A proline flanked by a glutamate and an isoleucine marks a loop-rich site on a DUF1573 domain-containing protein from Aquimarina, the target of this nanobody. All structures and binding effects described here are predicted by computation, not measured.

Target sequence: MKTKITYVLASIIFSFALSSCGNSNQDNTAETLAMHTEPNEQKSNTAVAVMTFSETEFDFGTVAEGDILEHTFSFTNTGNAPLVIVNAKGSCGCTVSNWPKEPIAPGATEKMLVKFNTNGKPNQQNKQVTITTNSAVGKQILKIKAMVTPKIKNAVSGIPLSK

Starting nanobody: QVQLVESGGGLVQAGGTLKLSCAASGSIDDFYWMAWYRQAPGKQRELVASILGGEFTNYADSVKGRFTISKDNAENTLYLRMNSLKPEDTAVYYCKALYLRGSRFDYYWGQGTQVTVSS

This is the structural model for those sequences.
Amino acid sequence: MKTKITYVLASIIFSFALSSCGNSNQDNTAETLAMHTEPNEQKSNTAVAVMTFSETEFDFGTVAEGDILEHTFSFTNTGNAPLVIVNAKGSCGCTVSNWPKEPIAPGATEKMLVKFNTNGKPNQQNKQVTITTNSAVGKQILKIKAMVTPKIKNAVSGIPLSK
Amino acid sequence: QVQLVESGGGLVQAGGTLKLSCAASGSIDDFYWMAWYRQAPGKQRELVASILGGEFTNYADSVKGRFTISKDNAENTLYLRMNSLKPEDTAVYYCKALYLRGSRFDYYWGQGTQVTVSS
């Protein structure tokens, strides 16, 4: 072992001033090379689509029964693979039209038009649109709300509704 | 490397039926999404029908109920059965496929096949 050490002083002064520069340059070199070999592919060598909406819920407020309500939801494919919408289905009275049928490129923003026919659906209405895609989540839910004023008022009750 | 070759086009009378085929050649036999497009003279190319994973289909409104898209994985071939053809279905029909591999994706187009529907 030994140690003994007599060499300690000589090496310390010089090597230290700089040698190391404290950073062990070898690490820096390896890290630099790694960036040029496409290391990003390591995190996920899987192409993944991600459907990201700017909003997932919309409230129409108070409306009259019989109105056809429309709202456009905007979404972006924030993944690294084409996003494919397999199906988009609304609950009763709610229809989805005008949604993209082609694959949506990574980074692209698209729109989904939702219509709600309020005829026969008075009072508080809460509707859902279920969207099925090739994303990892698979299904996403959009929600719409409306307070629907009934067509027929209680004017026939003998007591005026407006006071 | 991968080629899509359409066939089955031709001249047919209105009300008739055609079956288009798109055979994929090369090493790829599991396309993520495939579709038929068509381009009528003087018009832009439009999506007619698509299929995802061999099961999930979409159709343009103008062909819904008349056309059927399907895929035979064993033959690596996409089909479009066209029933009740109308003169407005006259177009060049193109096959398109999307392949996904790792973190990249590739699109392929066929050369097209002419469909002409006489009144």

Numbering runs sequentially along each chain, without an antibody scheme. Initially, the binder's Trp33, Leu98 and Tyr107 surround that proline, target Pro103, while binder Tyr37 hydrogen-bonds to target Glu102. Every mutation is in the binder, and each mutant is compared with the incumbent, the best design so far.

## Mutant 1

What follows from Y59M in CDR2 and Y107E in CDR3?

Result: The mutant underperforms in silico. Position 59 has no lasting target contact either way. Tyr107 rests against target Pro103, but Glu107 does not, and binder Phe105 loses target Pro106. A charged carboxylate is probably a poor substitute for a ring beside proline.

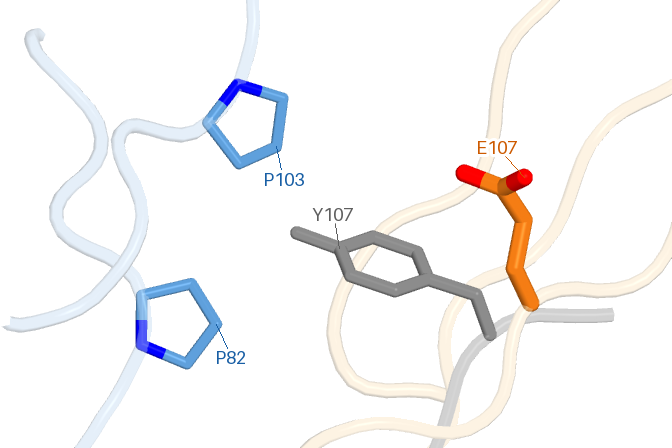
Y107E near target Pro82 and Pro103, with the old side chain gray, the new one orange and target residues blue. Here and below, any dashes link polar atoms that lie close in one sampled model; the text follows the consensus of the predictions, so the two can differ.

## Mutant 2

How do G102D and Y107W, both in CDR3, fare?

Result: They match the incumbent in silico and are not kept. In a shifted pose, Trp107 adds target Pro82 to its Pro103 contact. However, Asp102 loses glycine's backbone hydrogen bond to target Ala47, and binder Phe105 leaves target Pro106. Gains and losses may cancel.

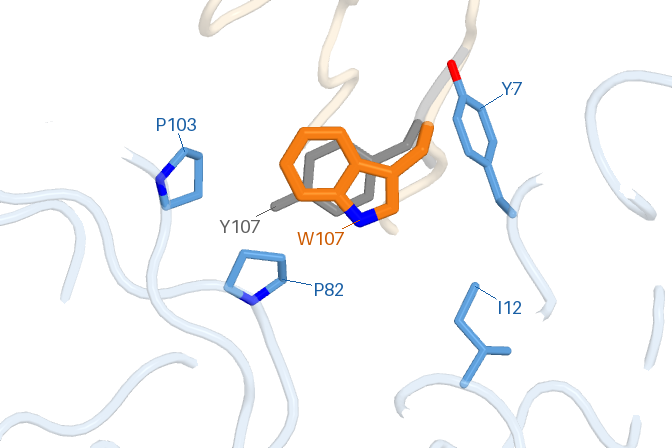
Y107W with target Tyr7, Ile12, Pro82 and Pro103.

## Mutant 3

What happens with S50I and L52Y in CDR2?

Result: This pair underperforms badly in silico. Previously, Ser50 grazed target Lys101 and Leu52 lay against target Val84. The mutant has no reliable docked arrangement, so contacts cannot show which enlargement is responsible.

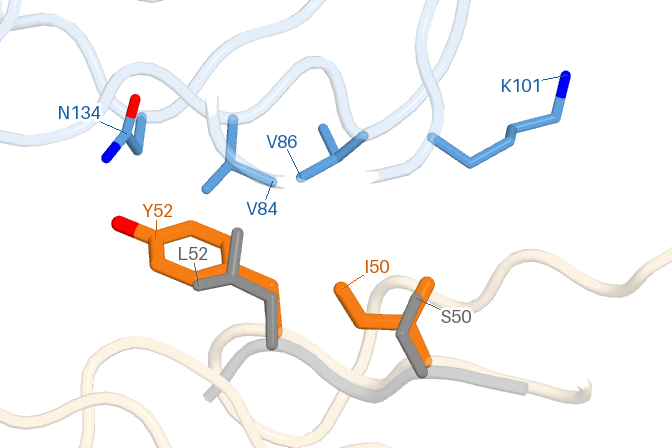
L52Y and S50I with target Val84, Val86, Lys101 and Asn134.

## Mutant 4

What do L98Y and S103Y do in CDR3?

Result: In silico, they underperform. Leu98 bridges target Pro82 and Pro103, whereas Tyr98 retains only Pro103. Tyr103 gives up serine's backbone hydrogen bond to target Asn45 and merely skims Gln42 through Ser44. The pose moves, also costing the Ala47 hydrogen bond and binder Tyr107's proline contact, perhaps because the added rings fit poorly.

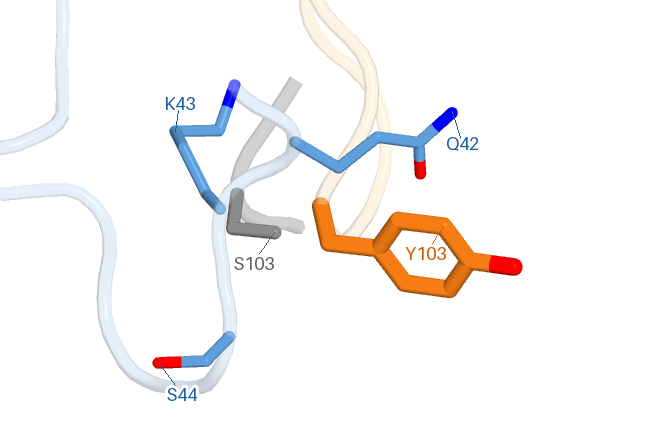
S103Y beside target Gln42, Lys43 and Ser44.

## Mutant 5

How does W33M in CDR1 combine with Y107W?

Result: The combination underperforms by a wide margin in silico. Both original rings meet target Pro103, and the mutant yields no trustworthy pose. Since mutant 2 accommodated Trp107, suspicion falls on exchanging Trp33's broad, rigid face for flexible methionine.

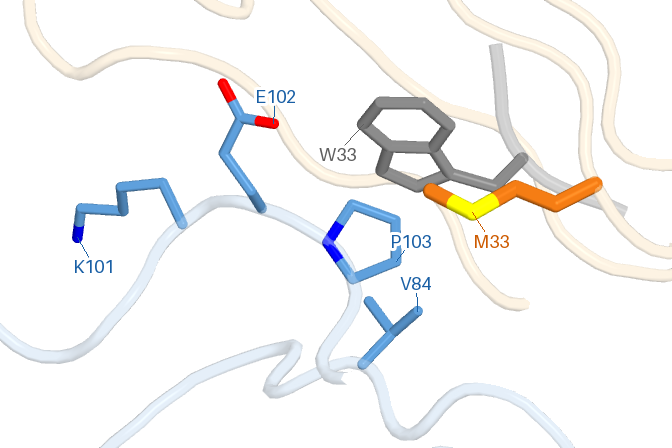
W33M near target Val84, Lys101, Glu102 and Pro103.

## Mutant 6

What comes of pairing L52Y with G102S?

Result: This mutant outperforms in silico and becomes the incumbent. Tyr52 keeps leucine's contact with target Val84 and extends to Asn134. As the pose adjusts, binder Tyr32 gains packing and a hydrogen bond at target Pro82, while Ser102 forfeits the Ala47 hydrogen bond. Tyrosine's reach may help, though neither mutation is isolated. Its acceptance here also casts suspicion on S50I in mutant 3.

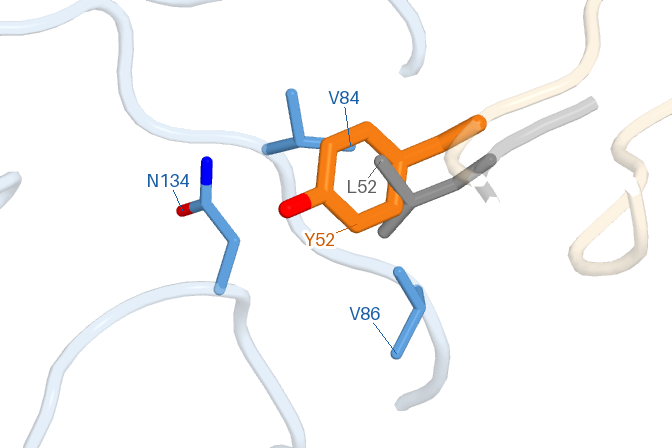
L52Y with target Val84, Val86 and Asn134.

## Mutant 7

How does the design respond to Y52K and, in CDR3, L100I?

Result: It underperforms in silico. Lys52 lies along target Val84, Ile85 and Val86 but leaves Asn134. In the altered pose, Ile100 only brushes target Pro82, which Leu100 packed against, and binder Tyr32 loses its packing there too. Charge on a nonpolar patch, or weaker proline coverage, could explain this.

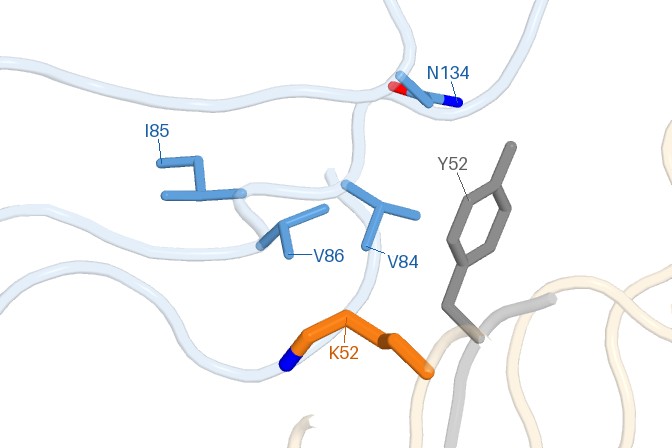
Y52K with target Val84, Ile85, Val86 and Asn134.

## Mutant 8

What is the effect of S50L with F105H in CDR3?

Result: The mutant heavily underperforms in silico. The binder docks differently, with Leu50 grazing target Pro103 instead of Lys101. Phe105 covered target Pro82 and Pro106, but His105 finds no stable partner. Crowding at 50 and a more polar ring at 105 are both plausible causes.

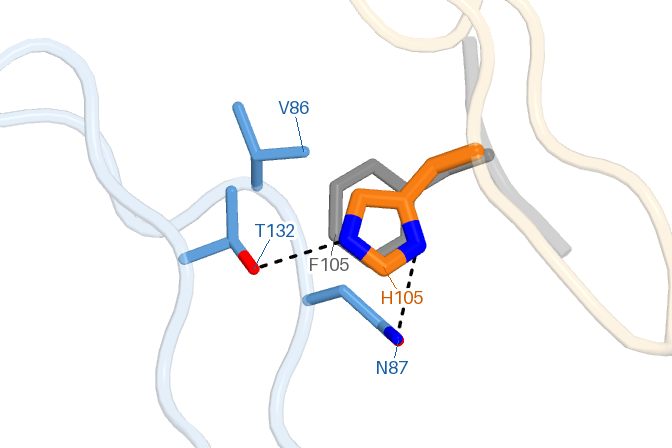
F105H with target Val86, Asn87 and Thr132.

## Mutant 9

Where do S50E and L98R leave the design?

Result: It underperforms severely in silico, with no dependable pose. Ser50's proximity to target Lys101 might seem to invite glutamate, but no salt bridge can be inferred. Arg98 meanwhile puts a charge where leucine met target Pro82 and Pro103, a likely mismatch.

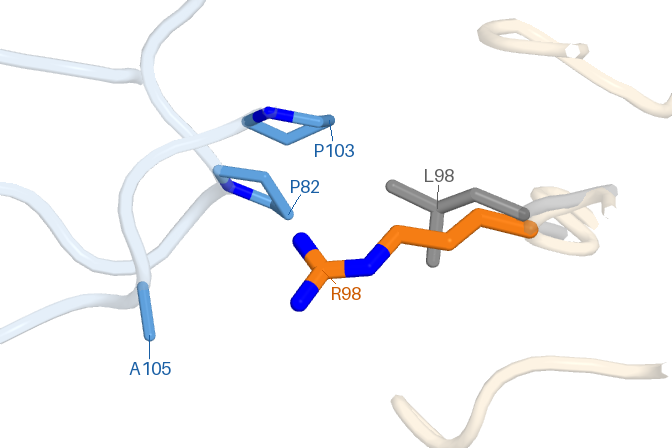
L98R near target Pro82, Pro103 and Ala105.

## Mutant 10

What about F31N in CDR1 with N58H in CDR2?

Result: The pair outperforms in silico and is carried forward. Position 31 makes no persistent contact before or after, and His58 keeps asparagine's contact with target Lys101 while losing Trp99. The benefit may be indirect: the pose shifts, bringing binder Tyr52 to target Val86, Leu100 to Val84 and Phe105 to Pro103, although binder Tyr32 loses its hydrogen bonds.

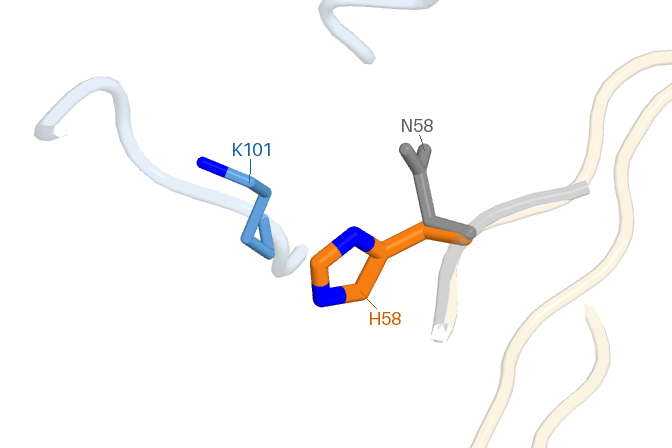
N58H beside target Lys101.

## Mutant 11

How does F56Q in CDR2 fare alongside L98R?

Result: In silico, this mutant greatly underperforms. Gln56 still meets target Val86, and Arg98 still meets target Pro82 and Pro103, so lost contacts do not explain it. Burying polar groups against nonpolar surfaces probably costs favorable interactions with water.

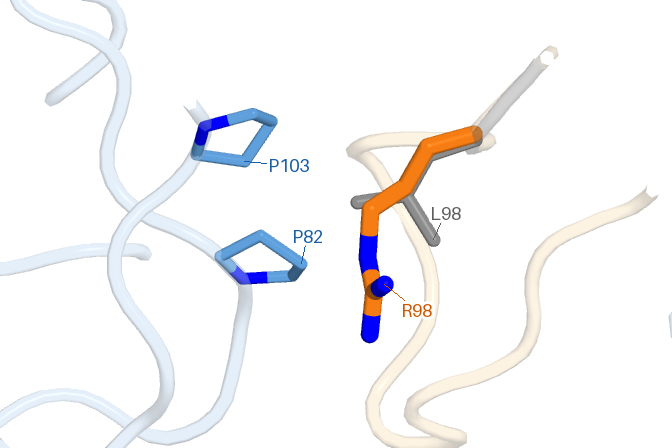
L98R with target Pro82 and Pro103.

## Mutant 12

What do the neighboring CDR3 mutations R104Y and F105H bring?

Result: They underperform in silico. Unlike the unengaged arginine, Tyr104 hydrogen-bonds to target Lys4. In the shifted pose, His105 keeps target Pro82 and Ala105 and gains Pro106, but loses Pro103 and Ile104. The new bond apparently fails to offset poorer nonpolar packing.

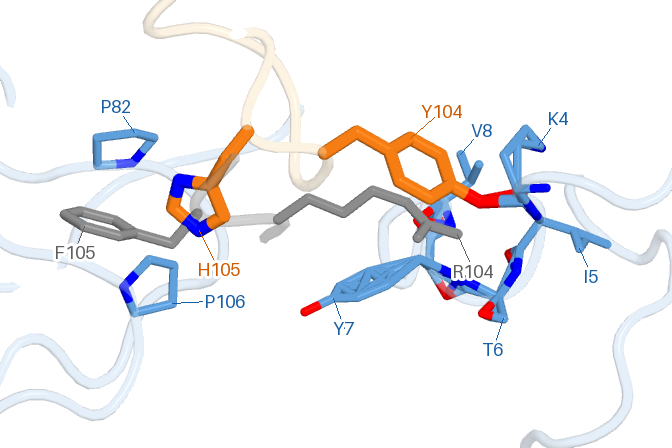
F105H and R104Y with target Lys4 through Val8, Pro82 and Pro106.

## Mutant 13

What happens when W33F accompanies F105V?

Result: The incumbent stands, as the mutant underperforms in silico. Phe33 preserves tryptophan's contacts with target Val84 and Pro103. Val105 reaches only target Pro106, abandoning Pro82 and Pro103 through Ala105. Valine seems too short to span these loops, though the smaller ring at 33 may contribute.

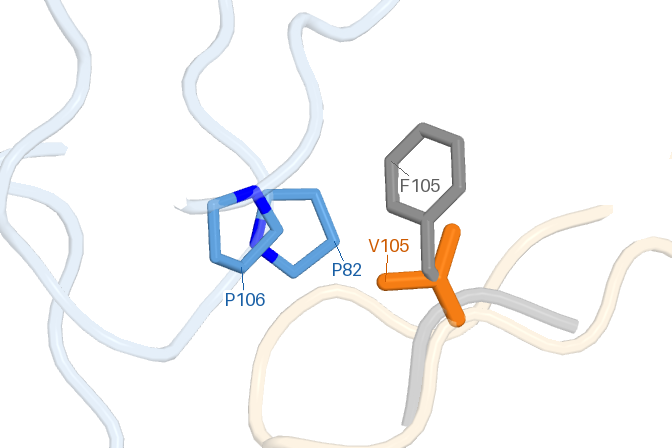
F105V near target Pro82 and Pro106.

## Mutant 14

How do F56Y and, in CDR3, Y99D compare?

Result: They draw level in silico and are not adopted. Tyr56 meets target Val86 as phenylalanine did, suggesting room for a hydroxyl on the ring. Binder position 99 only skims target Pro82 with either side chain.

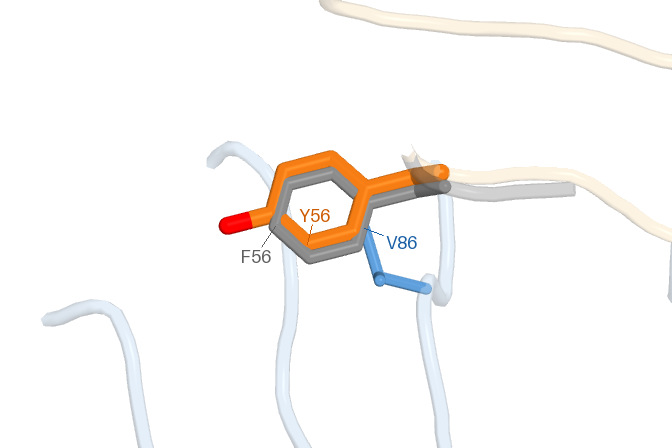
F56Y beside target Val86.

## Mutant 15

What results from H58N with Y99R?

Result: This combination underperforms in silico. Asn58 still touches target Lys101, and Arg99, like tyrosine, just brushes target Pro82, so the contacts offer no explanation. Histidine may suit 58 better, or positive charge may be unwelcome at 99.

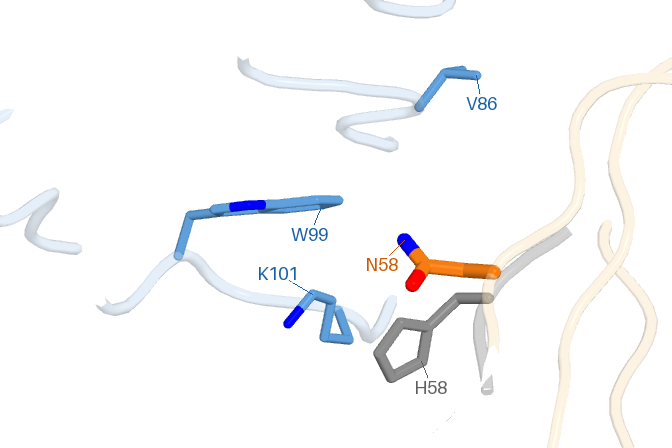
H58N with target Val86, Trp99 and Lys101.

## Mutant 16

What do Y52M and, in CDR3, Y108F change?

Result: Performance in silico is about even, and the incumbent stays. Met52 retains target Asn134 and trades Val86 for Val84, while position 108 stays unengaged. A long, uncharged side chain seems sufficient at 52, even without a ring.

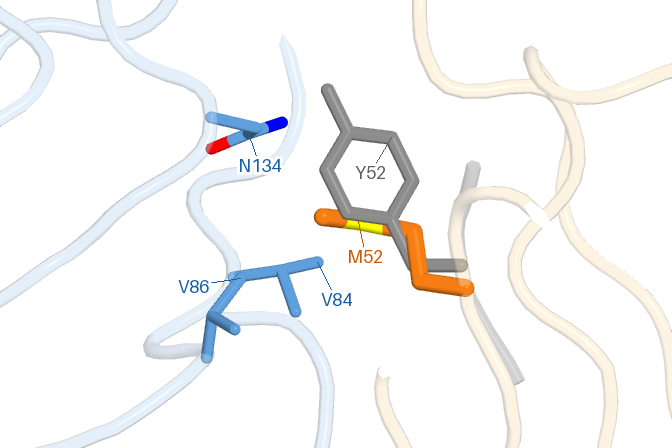
Y52M with target Val84, Val86 and Asn134.

## The resulting design

Mutant 10 is the best overall, carrying F31N, L52Y, N58H and G102S. It far outperforms the starting nanobody in silico, and its interface is predicted with confidence.

Final nanobody: QVQLVESGGGLVQAGGTLKLSCAASGSIDDNYWMAWYRQAPGKQRELVASIYGGEFTHYADSVKGRFTISKDNAENTLYLRMNSLKPEDTAVYYCKALYLRSSRFDYYWGQGTQVTVSS

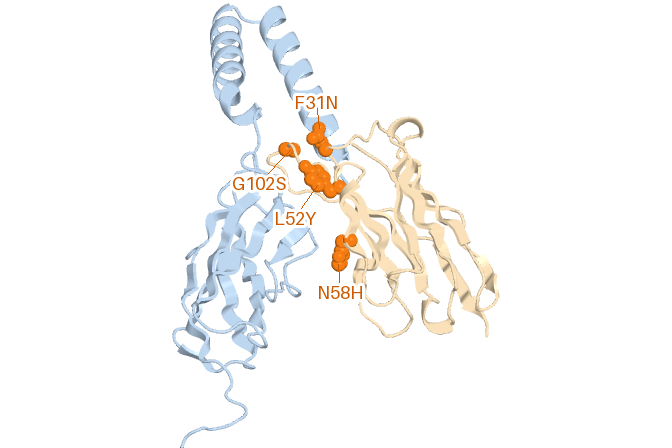
The final complex, with the target pale blue, the binder pale orange and side chains that differ from the start as orange spheres.

## What this target wants

The predictions favor nonpolar coverage of target Pro82, Pro103, Val84 and Val86, although paired mutations make each individual preference an inference. On the binder, Trp33 and Phe105 supply broad aromatic faces, while Leu98 and Leu100 pack around Pro82. Position 52 suits tyrosine or methionine, and 56 suits phenylalanine or tyrosine. At the polar edge, His58 meets target Lys101, and framework Tyr37, never varied, hydrogen-bonds to target Glu102.

The predictions also favor keeping binder position 50 small, since every mutant enlarging it fares much worse. They argue against charge at 52, 98 or 107, glutamine at 56, and smaller or more polar replacements at 33 and 105. Touching the same target residues does not appear to be enough when the side chain's chemistry is mismatched.